This is a set of antibody Fv designs against maltose O-acetyltransferase from Actinomycetes.

Target sequence: MRARSPEQLDHRLGYVSPIVHPAQLPLFVDYGDHITIGDRTFINCNLTALDVAPIVIGADCQLGPSVQLLTPIHPIEPQPRRDKLEGGRPITLGDNVWLGGGVIVCPGVTIGDNTVVGAGSVVTRDLPANVIAVGNPARVLRSI

Starting design, heavy chain (H:) and light chain (L:), each numbered sequentially: VH: EVQLVQSGPELKKPGASVKVSCKASGYTFQLYKINWVRQAPGQGLEWMGWIYAVDGEPTYADDFKGRFVFSLDTSVSTAYLQISSLKAEDTAVYYCERGAAIDNWGQGTLVTVSS VL: DIQVTQSPSSLSASVGDRVTITCITSTDIDDYLNWYQQKPGKVPKLLISGADVLQPGVPSRFSGSGSGTDFTLTISSLQPEDVATYYCLQNEETPYTFGQGTKVEIK

Folding the sequences together gives this model.
């Protein structure tokens, strides 16, 4: 895992633009070129985005500080894990998603449009659009 | 505005193949998985699996590993279900659906397999 | 695989009656359970997610409860337009599994 400058990451997420999603430092990625971020999305500092599989973030999203988007999967069985077998499953956020600070999104999760995830939550399963979810594991608290 | 429009009904003989299409519109195709759900006549719903639209990686329920293949054409925002070596028990309505937690279903495609 | 047992398989009730449908799972699924309504000749519609959260536009006479292994869908006052088959779905782990369905009729 390497820390990247804003210029290095902005190149991988597109070009630097005042109307495009500024990412606050520090920021950590695996590859950086498997990440797509929609227009007007804001990402606060200390994002970790492990893009072994694709990470796609929609437009108008708000990501709080210290969010983790974790696509890698390692075997549960001891010997395949010793053999360093690794996979990944994509993470996708819809449009206008708000992730509170410290939210962790697990591999393969889709979060629907307009959904709000409370700070510190761990999202282990897909979340529908237009809800508020909290907890570890995150649970749908109510519809918006 | 979100729509999933499926191809029309199919009548096939045992042993043939069929390919059902599911064209999506009204949203960014690669942001959502596409689920496939089967409903045999007079029977309940059965989850077949999904495909990640972002990278085309499928996940199948055990009963659907083998003869059932999910695929995509992202240039036309379309998901496909292909069934090979059709059997009479494959007679069913096949639905595509945009993510298990989002209620946007295609209209269903009836596949009838008979001699 | 997580088995989901839904009961009853069918019921007949009068307009205004309270209707209760249950789903029991073979393992603890926390609250990762959805309820769907399928009216005759129509596609399924999500009513409740997360065991107890009504979807937008769903009448307030519908409610869900439960966590762990025992879940209930309740219609507080059955209406003619509620004639449908109802399904629960566990989405805690793949393969996702539906209950067998409950056919609700007006007598």
């Amino acid at each position: 895992m390497r820390a990247r400058s804003p210029e290095q990451l902005d190149h991988r997420l597109g070009y630097v633009s005042p109307i495009v999603h500024p990412a606050q430092l520090p920021l950590f990625v695996d590859y950086g070129d498997h990440i797509t971020i929609g227009d007007r999305t804001f990402i606060n500092c200390n994002l970790t985005a492990l893009d072994v599989a694709p990470i796609v973030i929609g437009a108008d999203c708000q990501l709080g500080p210290s969010v983790q988007l974790l696509t890698p999967i390692h075997p549960i069985e001891p010997q395949p894990r010793r053999d360093k077998l690794e996979g990944g499953r994509p993470i996708t956020l819809g449009d206008n998603v708000w992730l509170g600070g410290g939210v962790i999104v697990c591999p393969g999760v889709t979060i629907g449009d307009n959904t709000v995830v409370g700070a510190g939550s761990v999202v282990t399963r897909d979340l529908p659009a237009n809800v508020i979810a909290v907890g570890n594991p995150a649970r749908v608290l109510r519809s918006i | 505005e979100v729509q999933l429009v499926q191809s029309g009904p199919e009548l096939k003989k045992p042993g043939a193949s069929v390919k059902v299409s599911c064209k999506a519109s009204g949203y960014t195709f690669q942001l959502y998985k596409i689920n496939w759900v089967r409903q045999a006549p007079g029977q309940g719903l059965e989850w077949m699996g999904w495909i990640y639209a972002v990278d085309g990686e499928p996940t199948y329920a055990d009963d659907f590993k083998g003869r059932f293949v999910f695929s995509l054409d992202t240039s036309v925002s379309t998901a496909y279900l292909q069934i090979s070596s059709l059997k009479a028990e494959d007679t069913a309505v096949y639905y595509c659906e945009r993510g298990a937690a989002i209620d946007n279903w295609g209209q269903g495609t009836l596949v009838t397999v008979s001699s | 695989d997580i088995q989901v047992t839904q009961s009853p398989s069918s019921l007949s009730a009068s307009v205004g009656d309270r209707v209760t449908i249950t789903c029991i799972t073979s393992t603890d699924i926390d609250d990762y359970l959805n309820w769907y309504q399928q009216k005759p000749g129509k596609v399924p519609k999500l009513l409740i997610s997360g065991a107890d959260v009504l979807q937008p536009g769903v009448p307030s006479r519908f409610s869900g409860s439960g966590s762990g292994t025992d879940f209930t869908l309740t219609i507080s006052s059955l209406q003619p337009e509620d004639v449908a088959t109802y399904y629960c779905l566990q989405n805690e782990e793949t393969p996702y599994t539906f209950g067998q369905g409950t056919k609700v009729e007006i007598k």

The structures, contacts and changes in binding described here are all computed predictions; none has been measured.

The first round makes three replacements in the starting design: H:Y32F in CDR-H1, H:A101L in CDR-H3 and L:E92Y in CDR-L3. The triple variant ranks far lower, so the starting design remains the parent. In the parent, the H:Y32 side chain hydrogen-bonds to the target's D113 and touches T110 and G112, H:A101 rests on P128, and L:E92 forms a salt bridge with R125. Phenylalanine has no hydroxyl to replace those hydrogen bonds, which may contribute. But the model no longer places the variant reliably on the target, so the damage can't be assigned to any one change.

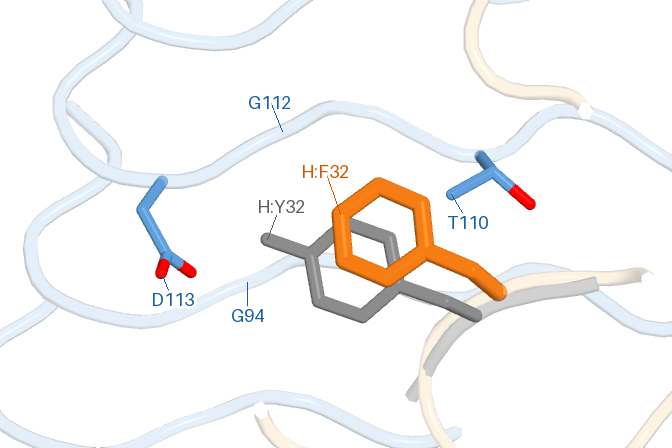
Close-up of H:Y32F, with the old side chain in gray, the new one in orange and target residues G94, T110, G112 and D113 in blue. Only one of the repeated predictions is pictured each time, with dashes for its possible hydrogen bonds; the text counts only contacts that most of the models share.

The next round tests H:L31A, also in CDR-H1. It ranks level with the parent and is not carried forward. Leucine lies against the target's V56, G58 and G94, and alanine gives up that contact. What survives is the hydrogen bond to T92, which probably explains the tolerance: it comes from the binder's backbone, not from the side chain that was cut back. H:T28 also picks up a hydrogen bond to D95, and H:R98 a salt bridge with D113.

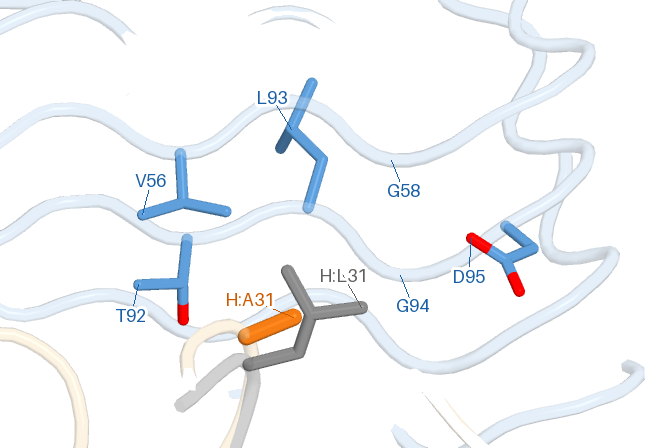
Close-up of H:L31A with target residues V56, G58, T92, L93, G94 and D95.

One position earlier in the same loop comes H:Q30L. The score hardly moves, and the parent stays. Glutamine only grazes the target's T92, and leucine does no more, so a neutral result is unsurprising. Two light-chain contacts disappear, L:V53 with R142 and the backbone hydrogen bond from L:L54 to S143, without a visible penalty.

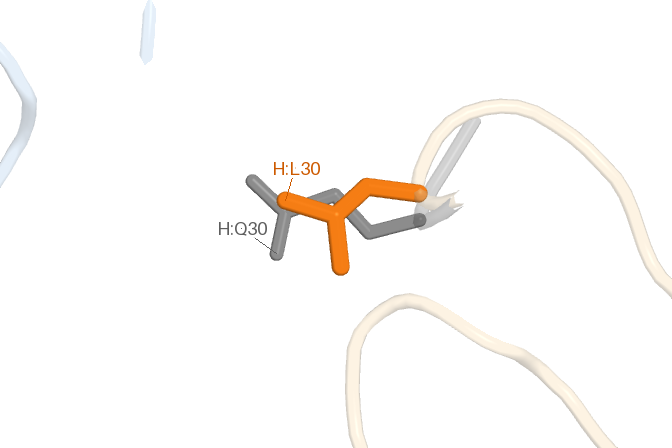
Close-up of H:Q30L, where no target residue is close enough to be drawn.

H:L31A returns in the following round, joined by H:Y52N in CDR-H2 and L:N91H in CDR-L3. Together they are predicted to bind far worse, and the parent is kept. H:Y52 covers the target's P90 and hydrogen-bonds to the backbone of G108; asparagine is smaller and not aromatic, a plausible weakness. L:N91 has only slight contact with R125. H:L31A was harmless alone, so suspicion falls on the other two or on the combination, but without a dependable pose the contacts can't settle it.

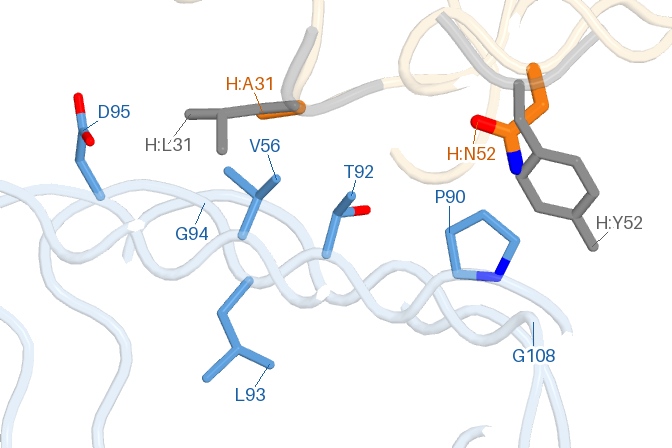
Close-up of H:L31A and H:Y52N with target residues V56, P90, T92, L93, G94, D95 and G108.

H:Y52W now changes that CDR-H2 position by itself. It is a better predicted binder and becomes the parent. The tyrosine's hydrogen bond to the backbone of G108 is lost, but tryptophan keeps contact with the target's P90 and G108 and adds T92. A broader aromatic surface probably suits this largely uncharged patch. Nearby, H:L31 gains contacts with T92 and T110, and H:D55 meets P90, while H:V54 lets go of V56.

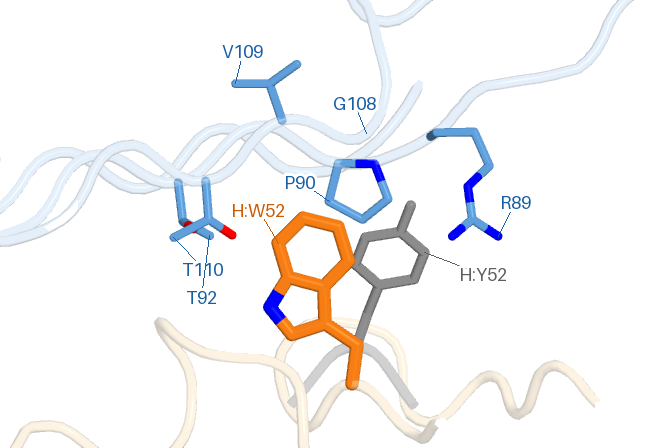
Close-up of H:Y52W with target residues R89, P90, T92, G108, V109 and T110.

In CDR-H3, H:A100P is tried on the tryptophan-bearing parent. The two are about equal by the score, and the parent doesn't change. Alanine has light contact with the target's T110, D126, L127 and P128; proline, with more nonpolar surface, presses more firmly on all four. H:V54 regains V56, but H:L31 loses its backbone hydrogen bond to T110, so gains and losses may roughly cancel.

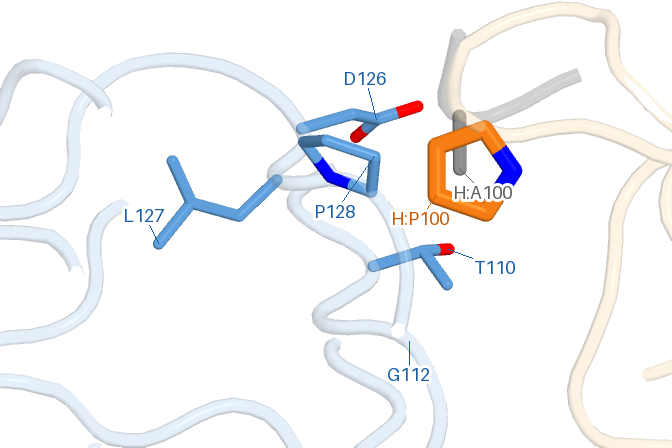
Close-up of H:A100P with target residues T110, G112, D126, L127 and P128.

H:K33R, in CDR-H1, swaps one positive side chain for another. It is expected to hurt, and the parent stands. The contacts at the position itself don't say why: arginine keeps lysine's salt bridge with the target's D126 and its hydrogen bond to the backbone of G108, and adds one to T110. The losses are next door, where H:L31 gives up T92 and T110 and H:W52 gives up T92. The larger arginine may disturb these neighbors.

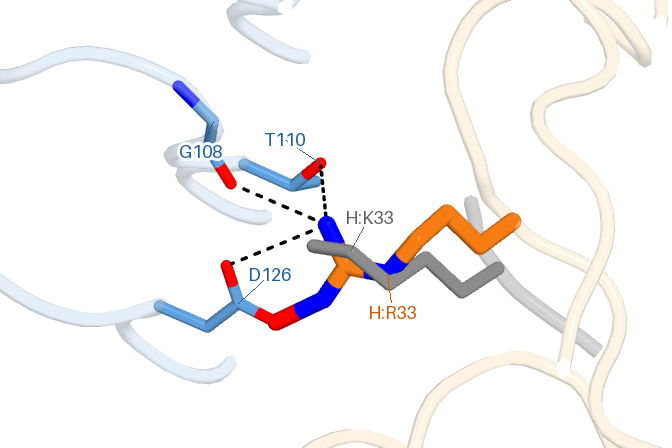
Close-up of H:K33R with target residues G108, T110 and D126.

The next round combines H:Q30L, H:L31A and L:E92Y. The trio ranks higher than the parent and replaces it. H:L30 now rests on the target's V56, while H:A31 keeps only its backbone hydrogen bond to T92. At L:92, a salt bridge with R125 gives way to a side-chain hydrogen bond and aromatic packing on the same arginine, along with a backbone hydrogen bond. The two heavy-chain changes were neutral when tried singly on the starting design, which hints that L:E92Y matters, but it was never tested alone.

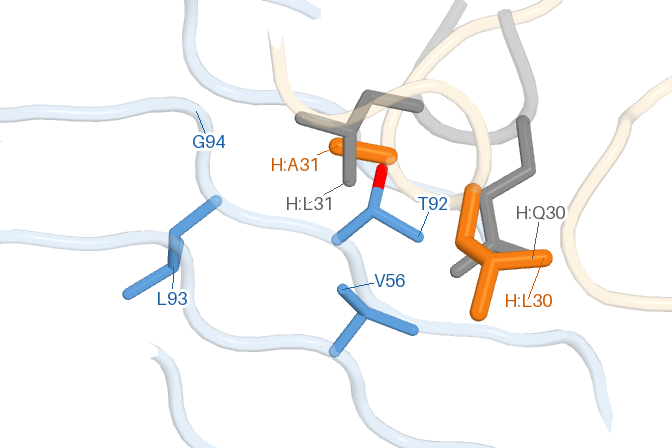
Close-up of H:L31A and H:Q30L with target residues V56, T92, L93 and G94.

L:L54I, in CDR-L2, follows. It makes no real difference to the predicted ranking, so the parent is unchanged. Leucine only skims the target's S143. With isoleucine a hydrogen bond to S143 appears, but the binder's backbone makes it. The two side chains are similar in size and equally nonpolar, which fits so small an effect.

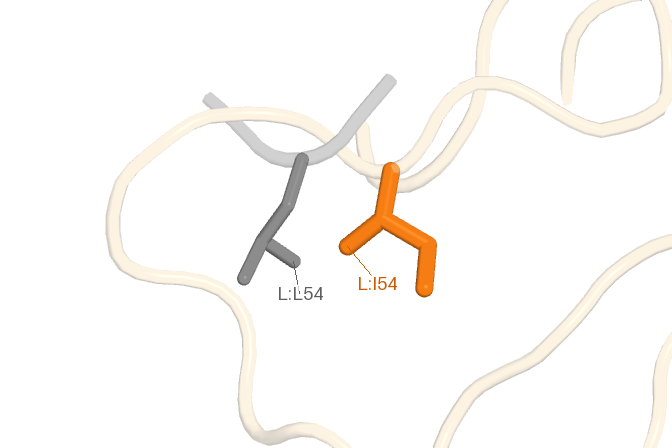
Close-up of L:L54I, where no target residue is close enough to be drawn.

H:L30A then trims the leucine introduced two rounds earlier. The result is a tie, and leucine stays in the parent. Alanine still touches the target's V56, so the extra bulk of leucine seems to add little at this spot.

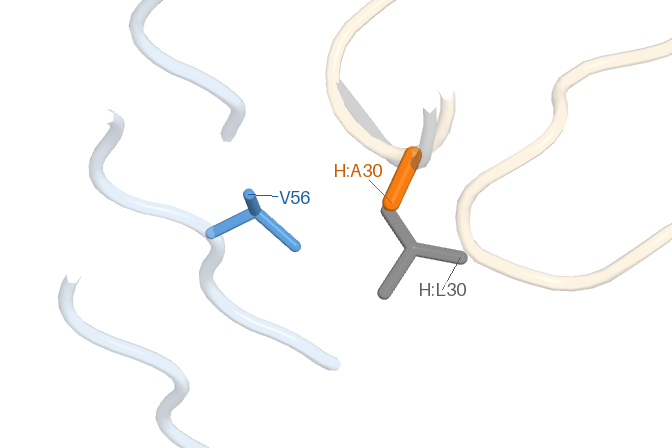
Close-up of H:L30A with target residue V56.

Three replacements come next: H:R98L in CDR-H3, L:Y32L in CDR-L1 and L:S49D in the light-chain framework. The variant is far inferior by the score, and the parent is retained. H:R98 forms a salt bridge with the target's D113, and leucine, having no charge, leaves that acid unanswered. L:Y32 loses its side-chain hydrogen bond to the backbone of D126 but still touches R125. L:D49 merely grazes P128 and V140. The lost charge pair is a reasonable suspect, though the round doesn't isolate it.

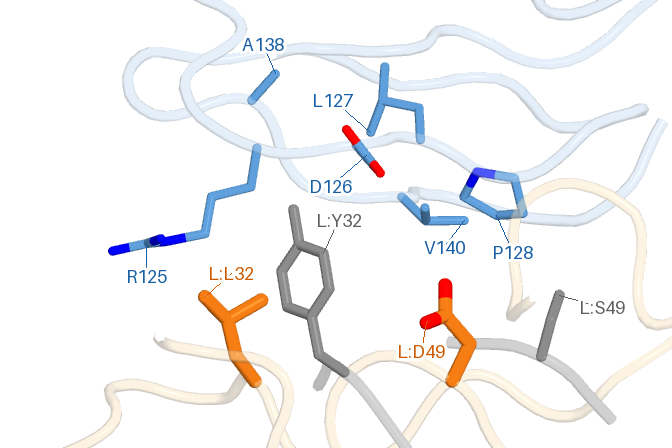
Close-up of L:Y32L and L:S49D with target residues R125, D126, L127, P128, A138 and V140.

H:W52Q, L:Y32Q and L:S49W are then made together. They leave the ranking about where it was, and the parent goes on unaltered. H:Q52 holds on to the target's P90 but drops T92, G108 and V109, and L:Q32 keeps R125 without the hydrogen bond to D126. Meanwhile L:W49 gains a hydrophobic footing on P128 and V140. That gain may offset the losses, so the tie doesn't show that H:W52 is dispensable.

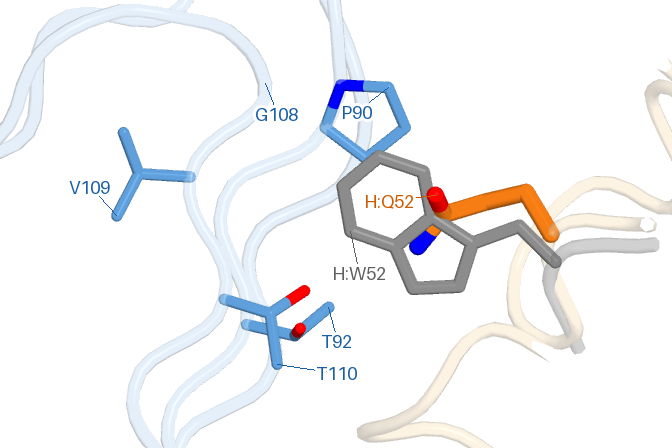
Close-up of H:W52Q with target residues P90, T92, G108, V109 and T110.

H:K33R and H:A100P reappear, now with H:A101H in CDR-H3. This combination is predicted to bind better and becomes the parent. H:R33 keeps the salt bridge with the target's D126 and adds hydrogen bonds to T110 and the backbone of G108. H:P100 settles on T110 and D126, and H:H101 extends the former P128 contact to D126 and L127. Against the earlier parent H:K33R alone was unfavorable and H:A100P neutral, so the benefit may come from H:A101H, the altered background or the combination.

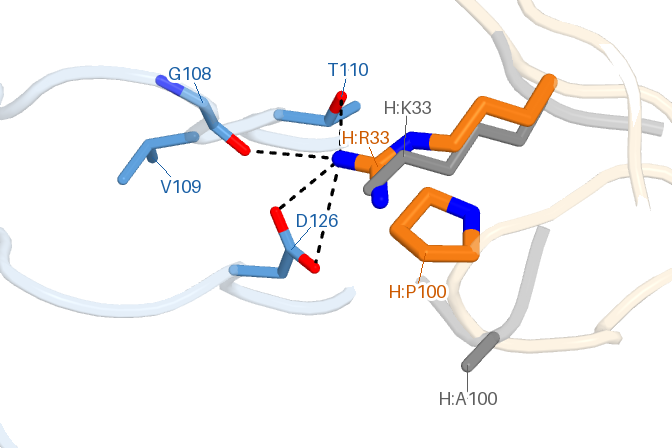
Close-up of H:K33R and H:A100P with target residues G108, V109, T110 and D126.

The following round joins H:V54Y in CDR-H2, L:D30N in CDR-L1 and L:Y96R in CDR-L3. It ranks far lower, and the parent holds. H:V54 fits against the target's P54, V56 and P90, where tyrosine would bring much more bulk. L:D30 pairs with R139, and asparagine lacks the charge for that. L:Y96 has only marginal contact with D126. Either of the first two losses could matter, but the predicted placement is too uncertain to choose between them.

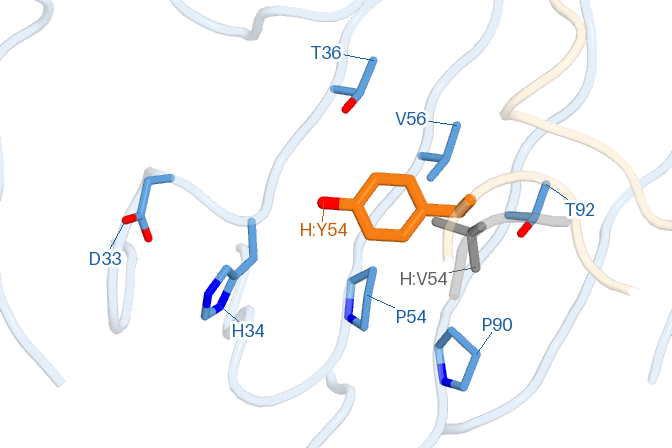
Close-up of H:V54Y with target residues D33, H34, T36, P54, V56, P90 and T92.

Another trio is H:A31N, H:H101W and L:Y92Q. It is a poorer predicted binder, and the parent is kept. Several contacts actually grow: H:N31 adds the target's G94, and H:W101 spreads over T110, I111 and G112 while keeping D126, L127 and P128. However, L:Q92 loses the side-chain hydrogen bond to R125, H:R98 loses its salt bridge with D113, and L:Y32 loses its hydrogen bond to D126. These polar losses may outweigh the added surface.

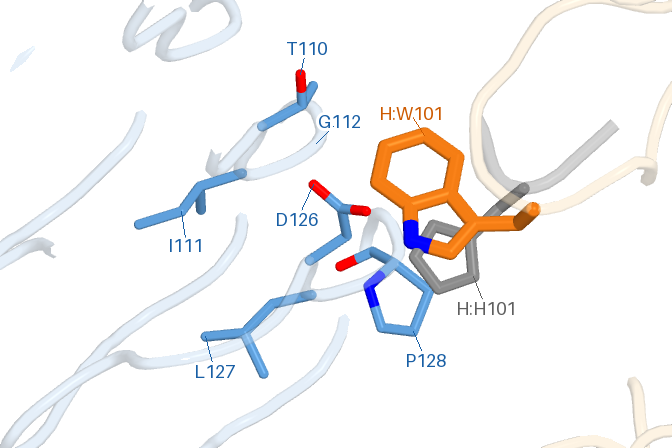
Close-up of H:H101W with target residues T110, I111, G112, D126, L127 and P128.

The best design overall is therefore the parent left standing, with H:Q30L, H:L31A, H:K33R, H:Y52W, H:A100P, H:A101H and L:E92Y. It ranks far higher than the starting design, with a confidently predicted interface.

Final design: VH: EVQLVQSGPELKKPGASVKVSCKASGYTFLAYRINWVRQAPGQGLEWMGWIWAVDGEPTYADDFKGRFVFSLDTSVSTAYLQISSLKAEDTAVYYCERGPHIDNWGQGTLVTVSS VL: DIQVTQSPSSLSASVGDRVTITCITSTDIDDYLNWYQQKPGKVPKLLISGADVLQPGVPSRFSGSGSGTDFTLTISSLQPEDVATYYCLQNYETPYTFGQGTKVEIK

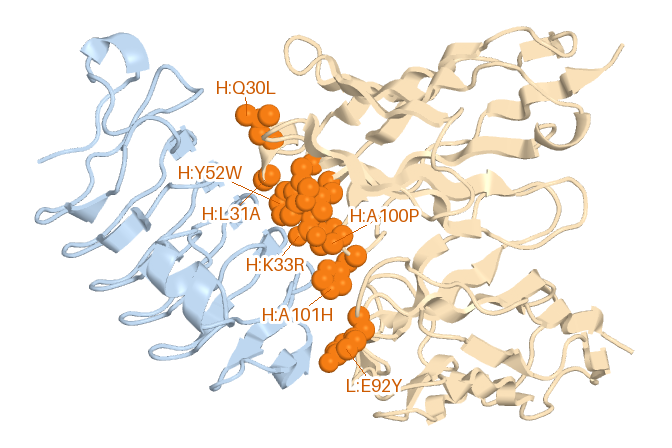
The whole final complex, with the target in pale blue, the binder in pale orange and the side chains that differ from the start as orange spheres.

For this target, the predictions favor a broad aromatic at H:52, over P90 and G108; tryptophan over tyrosine is the clearest single lesson. They are also consistent with a compact nonpolar side chain at H:54, against P54, V56 and P90. Charges should answer the target's own: a positive residue at H:33 for D126, arginine at H:98 for D113 and an acid at L:30 for R139. Arginine at H:33 is favored only in company, since alone it ranked lower than lysine. At L:92, tyrosine can both pack on and hydrogen-bond to R125, and H:Y32 is worth keeping for D113. Proline at H:100 and histidine at H:101 belong to the best combination, but neither has proven value alone.

H:30, H:31 and L:54 look forgiving, and H:31 does its main work through its backbone. What to avoid is less certain, because the severe failures all came from grouped replacements: stripping charge from H:98 or L:30, shrinking H:52 to asparagine, or crowding H:54. Nor should contact be pursued for its own sake, since a larger footprint at H:101 came with a worse prediction when polar pairings were lost elsewhere.